The surface that this binder covers on its target, a DUF4087 domain-containing protein from Nioella, is made mostly of loops, with a stretch of helix alongside. It offers aromatic side chains to lean against, acidic groups, and backbone available for hydrogen bonding. The binder is an 81-residue minibinder that meets this surface mainly through its second and third helices.

The target sequence is: MTRIMLIALVAALPGAAMAETRCGWFTNPTPANVFLDDADGGWTLSAQGRGGVPGFDDAWASEGSPQEWVMMSPAGYGYGCACVEGDFDPVGSQEVREVRRYWHRPLAACAEDPALEERDLVPMWEGE

The starting binder sequence is: EHDMEEVYEELREIIEKMKDPQAKQQFKFFLYNLEKQYPDKDDEILVKFIIAALEDFLENYKNDSPEVRKLVKELLEKLKQ

The predicted pose of the binder on its target:
Amino acid sequence: MTRIMLIALVAALPGAAMAETRCGWFTNPTPANVFLDDADGGWTLSAQGRGGVPGFDDAWASEGSPQEWVMMSPAGYGYGCACVEGDFDPVGSQEVREVRRYWHRPLAACAEDPALEERDLVPMWEGE
Amino acid sequence: EHDMEEVYEELREIIEKMKDPQAKQQFKFFLYNLEKQYPDKDDEILVKFIIAALEDFLENYKNDSPEVRKLVKELLEKLKQ
Repeated sequence: MTRIMLIALVAALPGAAMAETRCGWFTNPTPANVFLDDADGGWTLSAQGRGGVPGFDDAWASEGSPQEWVMMSPAGYGYGCACVEGDFDPVGSQEVREVRRYWHRPLAACAEDPALEERDLVPMWEGE
Repeated sequence: EHDMEEVYEELREIIEKMKDPQAKQQFKFFLYNLEKQYPDKDDEILVKFIIAALEDFLENYKNDSPEVRKLVKELLEKLKQ
């Protein structure tokens, strides 16, 4: 008589950060500096000299659909609206340890969100 | 005086060859905005923006492909005439 022992293996995830989704203004104000500005503040996705955080370049490049964009300079820097799925570290640094997905949204999605900073939707050249 | 459809097509070809993934994505959105979201802009203004963006690329992406950098310089020369 063989006893069949059913061991329920509970996979304890040791301290692993859970991916979460944050949405807000996707801002590229200067070369290689890229941020997500959501309801909790600014999150660094890329910094000049350091480059994109793990996964950011690939996630951004995989989004093939057109993005609505407000240009802040003739050279094309500015902001749009987006969501980012990744590993956000809210303790102390506002750092993003990994980006898993990126997708853009219409500008209206950010402009009509009362939790987000207000931004001008008029490109700089139309103000002249 | 420039044929803007030709300029956009040359720019598109350059963008496809860019190696820096952030530059490539930034220029794709830049071109989209010039061509699709602001089609009524004066061609002279659009050319000035394209010149500014290409000069910024040469300054800030020095390690991109020599082929891409050569094509950028050639387009800049054409646009500044």

All structures and outcomes here are computed rather than measured, with each change in binding reflecting how a structure prediction model rates the variant's interface. Every mutation is in the binder, and each variant is built on, and compared with, the best design so far.

Is the Tyr61Phe variant worth pursuing for binding? Not for binding, which is predicted to be unchanged. Binder Tyr61 sits in a loop and only grazes target Pro31 and Ala32, while phenylalanine has an equally faint contact with target Tyr77. Binder Phe49 also loses its contact with target Met71. The hydroxyl seems to matter little at this fringe position, and the starting design stays.

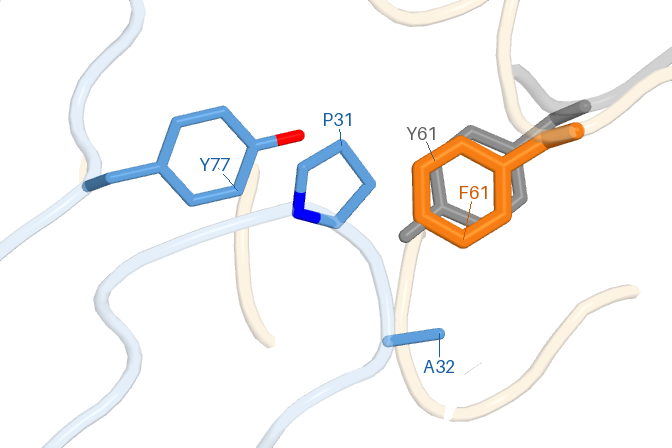
Tyr61Phe, with the old side chain in gray, the new one in orange, and target Pro31, Ala32 and Tyr77 in blue. The close-ups each come from a single predicted structure, whose polar contacts are dashed; the discussion ignores those that don't recur across predictions.

So if I introduce Gln22Leu, does binding go down? Yes, predicted binding drops. In the binder's second helix, Gln22 hydrogen-bonds to target Ser46 and Asp57 while resting against Trp60. Leucine keeps the Trp60 contact and reaches target Ala32 and Phe56, but its side chain cannot form hydrogen bonds. Binder Phe29 also shifts from target Trp60 to Trp69, and binder Tyr38 leaves target Pro123. The new hydrophobic contacts apparently fail to repay these losses, so glutamine remains.

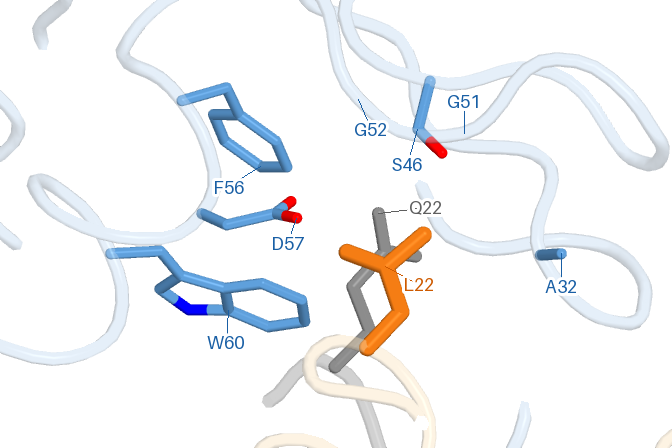
Gln22Leu, with target residues including Ala32, Ser46, Phe56, Asp57 and Trp60.

How does Lys41Arg change affinity for the target? The prediction leaves it about where it was. Lys41, in a binder loop, lies against target Trp125 and forms a salt bridge with Glu126. Arginine keeps the charge but here only brushes Trp125, while binder Gln25 gains contact with target Ala61. The salt bridge appears dispensable, as exposed ones often are. The mutation is not kept.

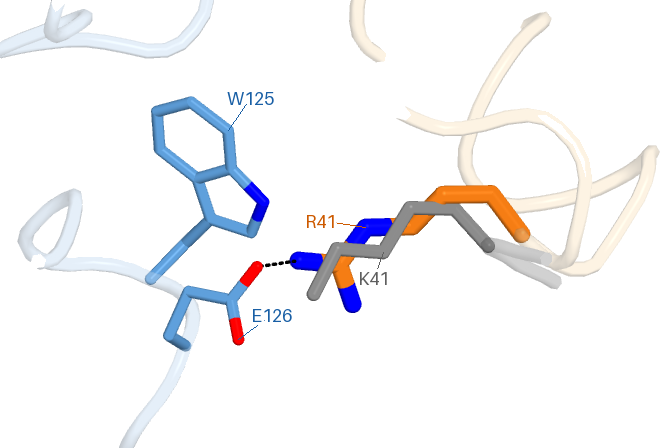
Lys41Arg beside target Trp125 and Glu126.

What happens to binding in the Gln26His variant? It is predicted to go up. Gln26, in the binder's second helix, rests only on target Tyr77. Histidine keeps that contact, extends it to target Gly76 and hydrogen-bonds to the backbone of Ala75. Glycine leaves its backbone uncovered, so a flat ring plausibly fits this loop better than a flexible amide does. This variant becomes the best design so far.

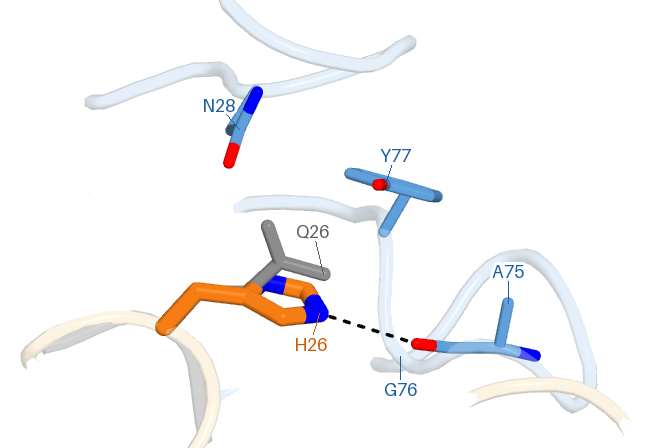
Gln26His with target Asn28, Ala75, Gly76 and Tyr77.

Is the variant combining Phe29Met and Phe30Tyr worth pursuing? Yes, it is predicted to bind better. Both positions lie in the binder's second helix. Phe29 touches target Gln67, whereas the more pliable methionine settles against Trp69, with which binder Asn33 loses contact. Binder Tyr30 retains phenylalanine's contacts with target Met71, Ala75 and Gly76 and adds a hydrogen bond to the backbone of Pro74. Either mutation could account for the gain, since neither is tried alone. Both are carried forward.

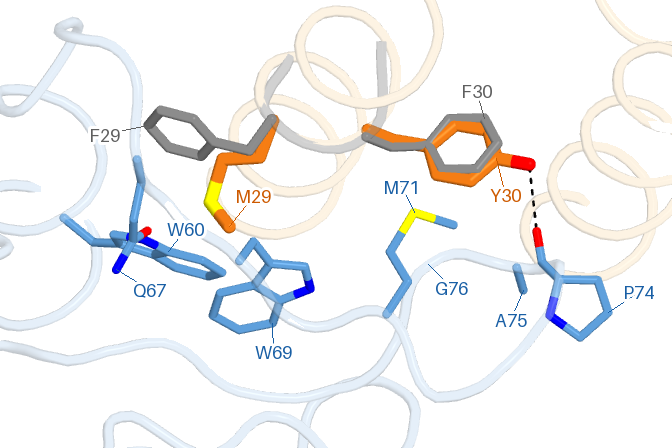
Phe29Met and Phe30Tyr, with target residues including Gln67, Trp69, Met71 and Pro74.

If I introduce Lys41Arg into this updated design, does binding go down? No, it holds steady in the prediction. This time binder Lys41 touches only target Trp125, and it is arginine that adds the salt bridge to Glu126. Gaining the bridge does as little as losing it did earlier, which suggests that it carries little weight. Lysine stays.

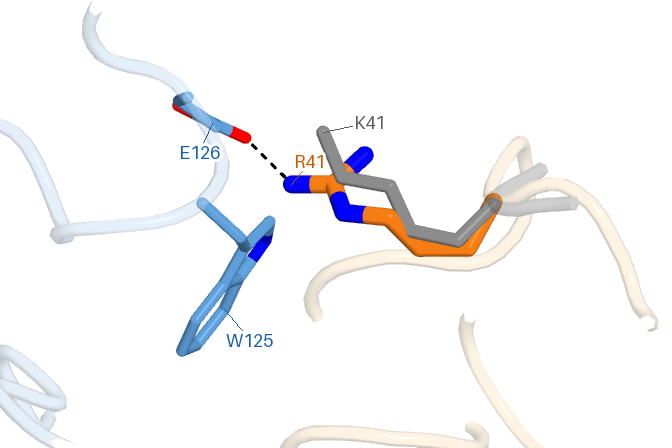
Lys41Arg with target Trp125 and Glu126.

How do Gln25Thr and Gln37Tyr together change affinity? They are expected to leave it unchanged. In the binder's second helix, Gln25 hydrogen-bonds to the backbone of target Trp60 and Glu63 and touches Trp60 and Ala61. The shorter threonine keeps only the packing against Trp60. Farther along that helix, Gln37 skims target Gln67, Glu68 and Trp69, whereas tyrosine leans on Glu68. A loss and a gain may cancel, or both may be small. Neither mutation is kept.

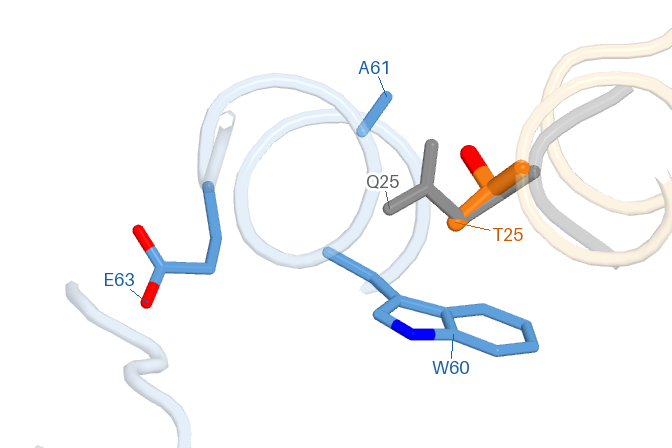
Gln25Thr with target Trp60, Ala61 and Glu63.

What happens to binding in the Lys36Asn variant? Predicted binding stays put. Position 36 belongs to the binder's second helix, but neither lysine nor asparagine makes lasting contact with the target. That is probably why shortening the side chain and removing its charge have no evident effect. The design keeps lysine.

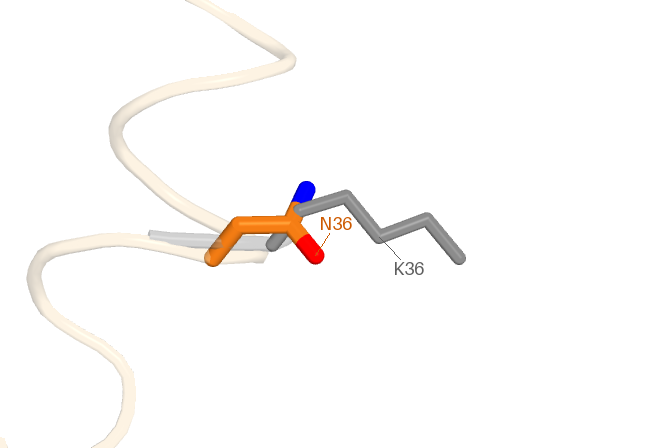
Lys36Asn, with no target residue near enough to be drawn.

Is the Asn60His variant worth pursuing? Not for binding, as the computed result is about the same. Asn60, in the binder's third helix, rests against target Pro31, and histidine does likewise. The larger ring finds no additional partner, so it seems to offer nothing new, and asparagine stays.

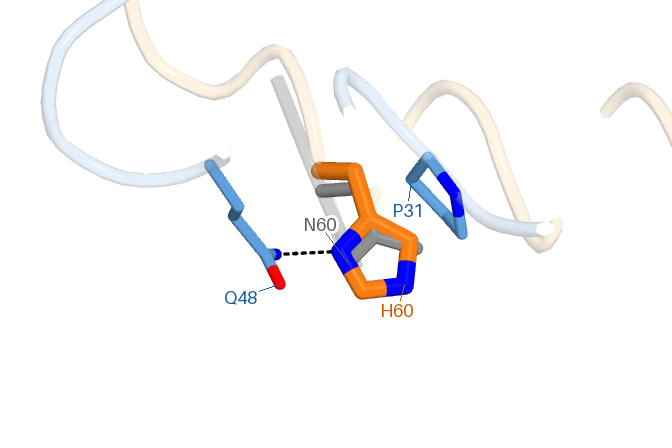
Asn60His with target Pro31 and Gln48.

So if I introduce His26Phe, does binding go down? No, it is predicted to hold steady. Phenylalanine gives up histidine's hydrogen bond to the backbone of target Ala75 but still covers Gly76 and Tyr77, and binder Met29 gains contact with target Gln67. This suggests that a flat ring against the loop matters more than that particular hydrogen bond. Histidine is retained.

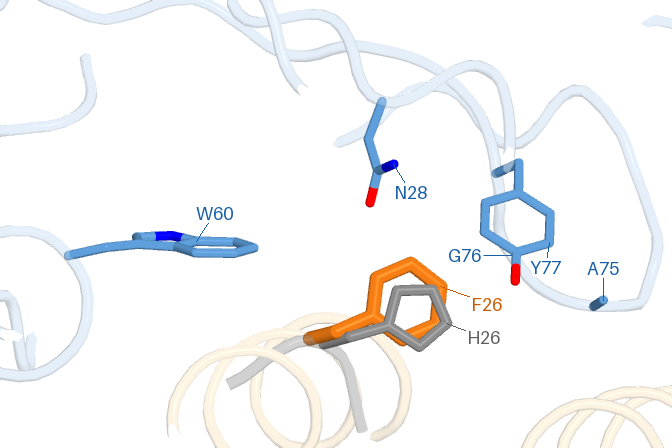
His26Phe with target Asn28, Trp60, Ala75, Gly76 and Tyr77.

How do Tyr38Phe and Ala52Ser change affinity for the target? Together they leave the modelled affinity much the same. Tyr38, in a binder loop, contacts target Pro123 and Trp125, while phenylalanine holds only Trp125. In the binder's third helix, serine sits against target Pro74 just as Ala52 does. Binder Met29 again picks up target Gln67. The main packing survives, which may explain the tie, and neither mutation is adopted.

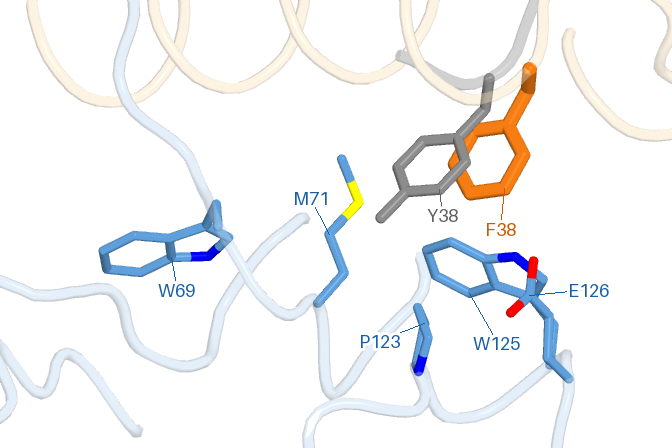
Tyr38Phe with target Trp69, Met71, Pro123, Trp125 and Glu126.

What happens to binding in the Gln22Tyr variant? It is expected to stay put. Tyrosine trades glutamine's hydrogen bonds with target Ser46 and Asp57 for one with Asn28, keeps Trp60, and spreads over Pro31, Ala32 and Val34. Binder His26 also bonds to target Asn28, while binder Gln25 loses its bond to the target's Glu63 backbone. Set beside leucine, this suggests that position 22 accepts different shapes if they combine packing with hydrogen bonding. Glutamine stays.

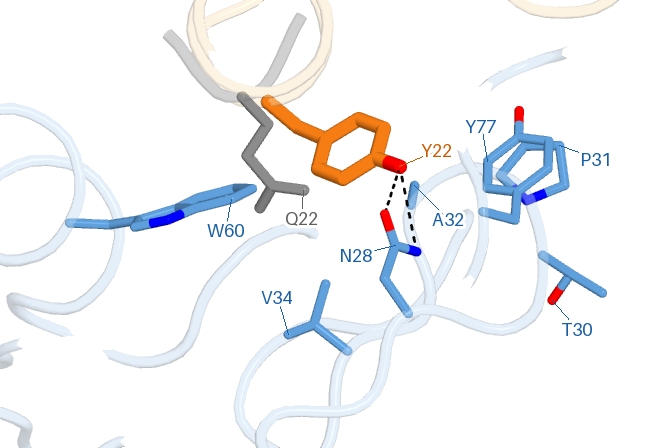
Gln22Tyr, with target residues including Asn28, Pro31, Ala32, Val34 and Trp60.

Is the variant with His26Ile and Ala53Val worth pursuing? No, it is predicted to bind worse. Isoleucine abandons histidine's contacts with target Ala75, Gly76 and Tyr77 and touches Trp60 instead. In the binder's third helix, valine meets target Ala75 as alanine does, but with more bulk. Binder Tyr30 stops packing against Ala75 and moves its hydrogen bond there from target Pro74, and binder Gln25 loses its bond to target Glu63. Binder Met29 and Tyr32 gain target Gln67, apparently without making up the difference. Either mutation could be disturbing the fit, and both are dropped.

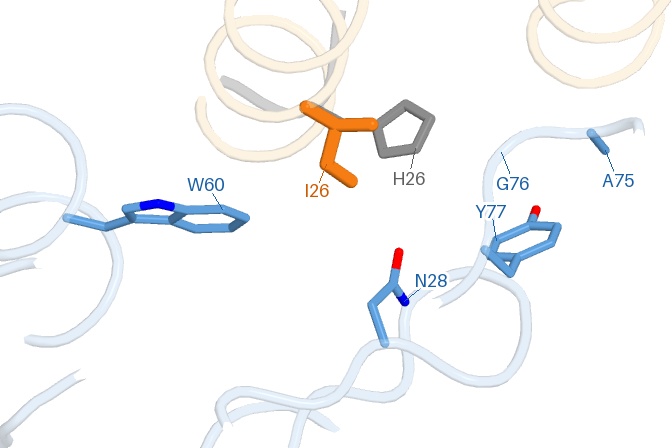
His26Ile with target Asn28, Trp60, Ala75, Gly76 and Tyr77.

If I introduce Gln37Ser, does binding go down? No, computed binding holds steady. Binder Gln37 only grazes target Gln67, Glu68 and Trp69, and the shorter serine has no stable contact at all. There seems to have been little to lose, and serine is not taken forward.

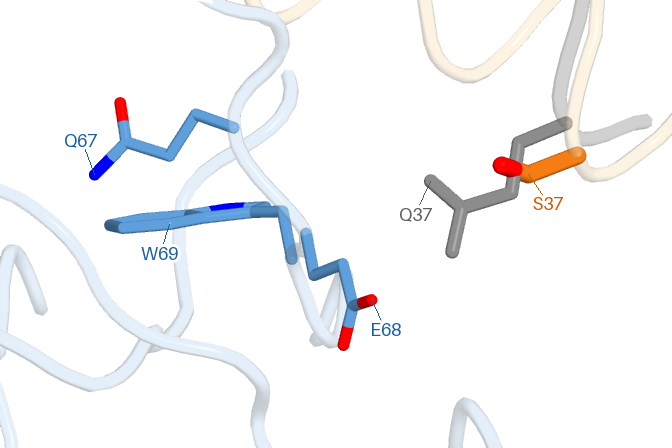
Gln37Ser with target Gln67, Glu68 and Trp69.

How does Gln37Asn change affinity? It is predicted to make little difference. Asparagine carries glutamine's amide on a shorter stem and keeps only a faint touch on target Trp69, while binder Met29 gains target Gln67. Like serine, it is probably too short to engage this loop, and the best design so far stands.

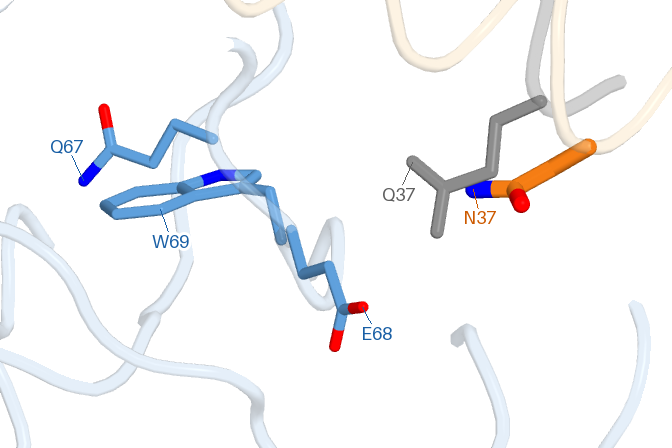
Gln37Asn with target Gln67, Glu68 and Trp69.

What happens to binding in the His26Asn variant? It is expected to go down. Asparagine hydrogen-bonds to target Asn28 and touches Trp60, but loses histidine's hold on Ala75, Gly76 and Tyr77. Binder Met29 gains target Gln67, as it does in the phenylalanine variant. Since phenylalanine is tolerated and asparagine is not, the missing ring contact is the likelier cause. Histidine stays.

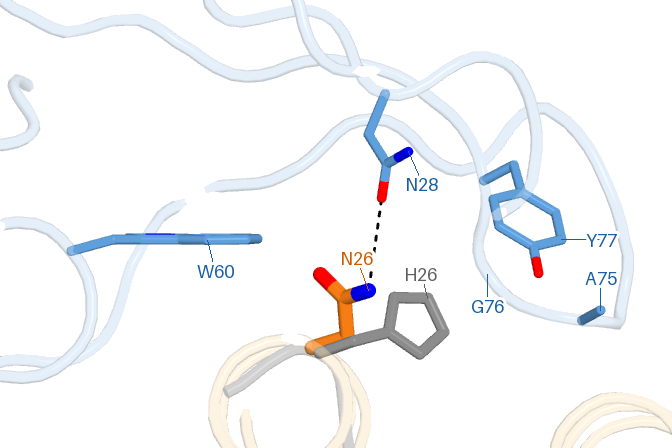
His26Asn with target Asn28, Trp60, Ala75, Gly76 and Tyr77.

Is the Gln25Tyr variant worth pursuing for binding? No, its predicted binding is weaker. Tyrosine still lies against target Trp60 and Ala61, but exchanges glutamine's bonds to the backbone of Trp60 and Glu63 for one to target His104. Binder Gln37 gains a bond to the backbone of target Gln67. Threonine, paired with Gln37Tyr, loses the same bonds without a net penalty, so the bulk of tyrosine may be part of the problem. Glutamine is retained.

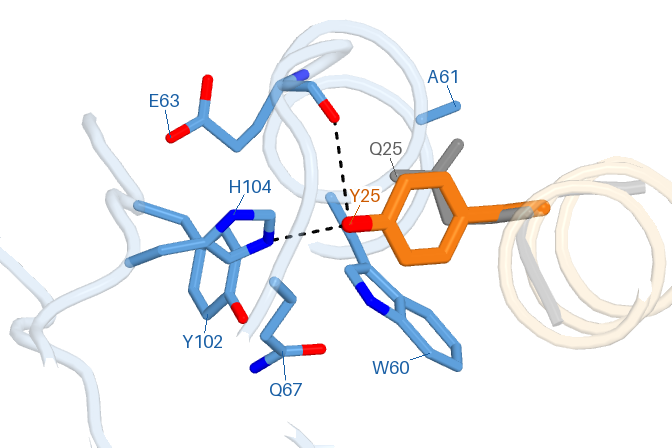
Gln25Tyr, with target residues including Trp60, Ala61, Glu63 and His104.

So if I introduce Gln37Arg, does binding go down? No, it is predicted to go up. Where glutamine merely skims the target loop, arginine lies along Glu68 and hydrogen-bonds to the backbone of Trp69. Binder Asn33 also bonds to that backbone, and binder Met29 and Tyr32 gain contact with target Gln67. Length combined with a hydrogen-bonding tip plausibly secures a hold that serine, asparagine and tyrosine miss. The positive charge may also suit the acidic Glu68, although no salt bridge appears. The mutation is kept.

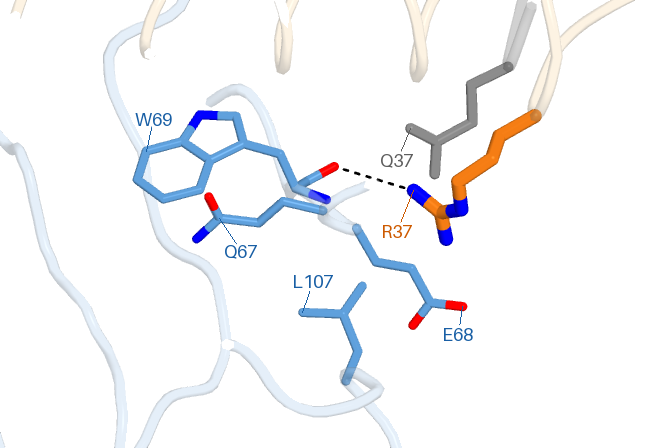
Gln37Arg with target Gln67, Glu68, Trp69 and Leu107.

The best design overall carries Gln26His, Phe29Met, Phe30Tyr and Gln37Arg. It is predicted to bind far better than the starting design, and its interface is modelled with confidence.

Its sequence is: EHDMEEVYEELREIIEKMKDPQAKQHFKMYLYNLEKRYPDKDDEILVKFIIAALEDFLENYKNDSPEVRKLVKELLEKLKQ

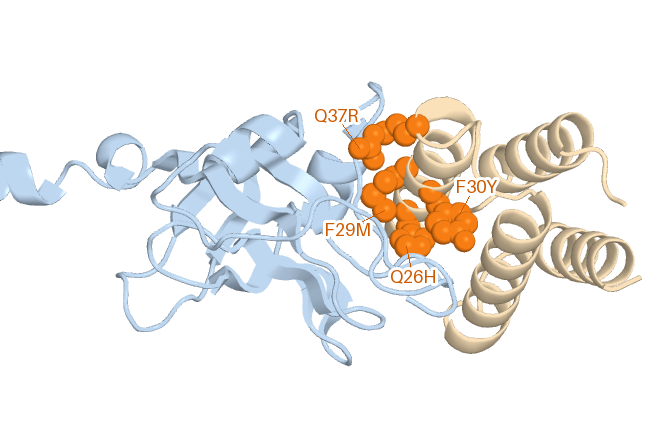
The whole final complex, with the target in pale blue, the binder in pale orange, and side chains that differ from the start as orange spheres.

The predictions favor a binder whose second helix combines close packing with hydrogen bonds to the target's backbone. Binder position 26 does best with a flat ring, histidine or phenylalanine, against the target loop around Gly76. Binder Met29 and Tyr30 are favored as a pair, with methionine on target Gln67 and Trp69, and tyrosine against Met71 and bonded to the Pro74 backbone. At binder position 37, the long, polar arginine reaches the backbone of target Trp69, supported by binder Asn33. Beside target Trp60, binder position 22 suits a side chain that both packs and hydrogen-bonds, such as glutamine or tyrosine, and glutamine serves well at position 25.

The binder's third helix completes the interface, with Phe49, Ala52, Ala53 and Asp56 along target Pro74, Ala75 and Tyr77, while binder Leu34, Tyr38 and Leu46 gather around target Trp125, though no variant isolates their contributions. The mutations tried at binder positions 36, 41, 60 and 61 make little predicted difference. What the predictions discourage is leucine at 22, tyrosine at 25, and giving up the ring at 26, whether for asparagine or for isoleucine combined with valine at 53.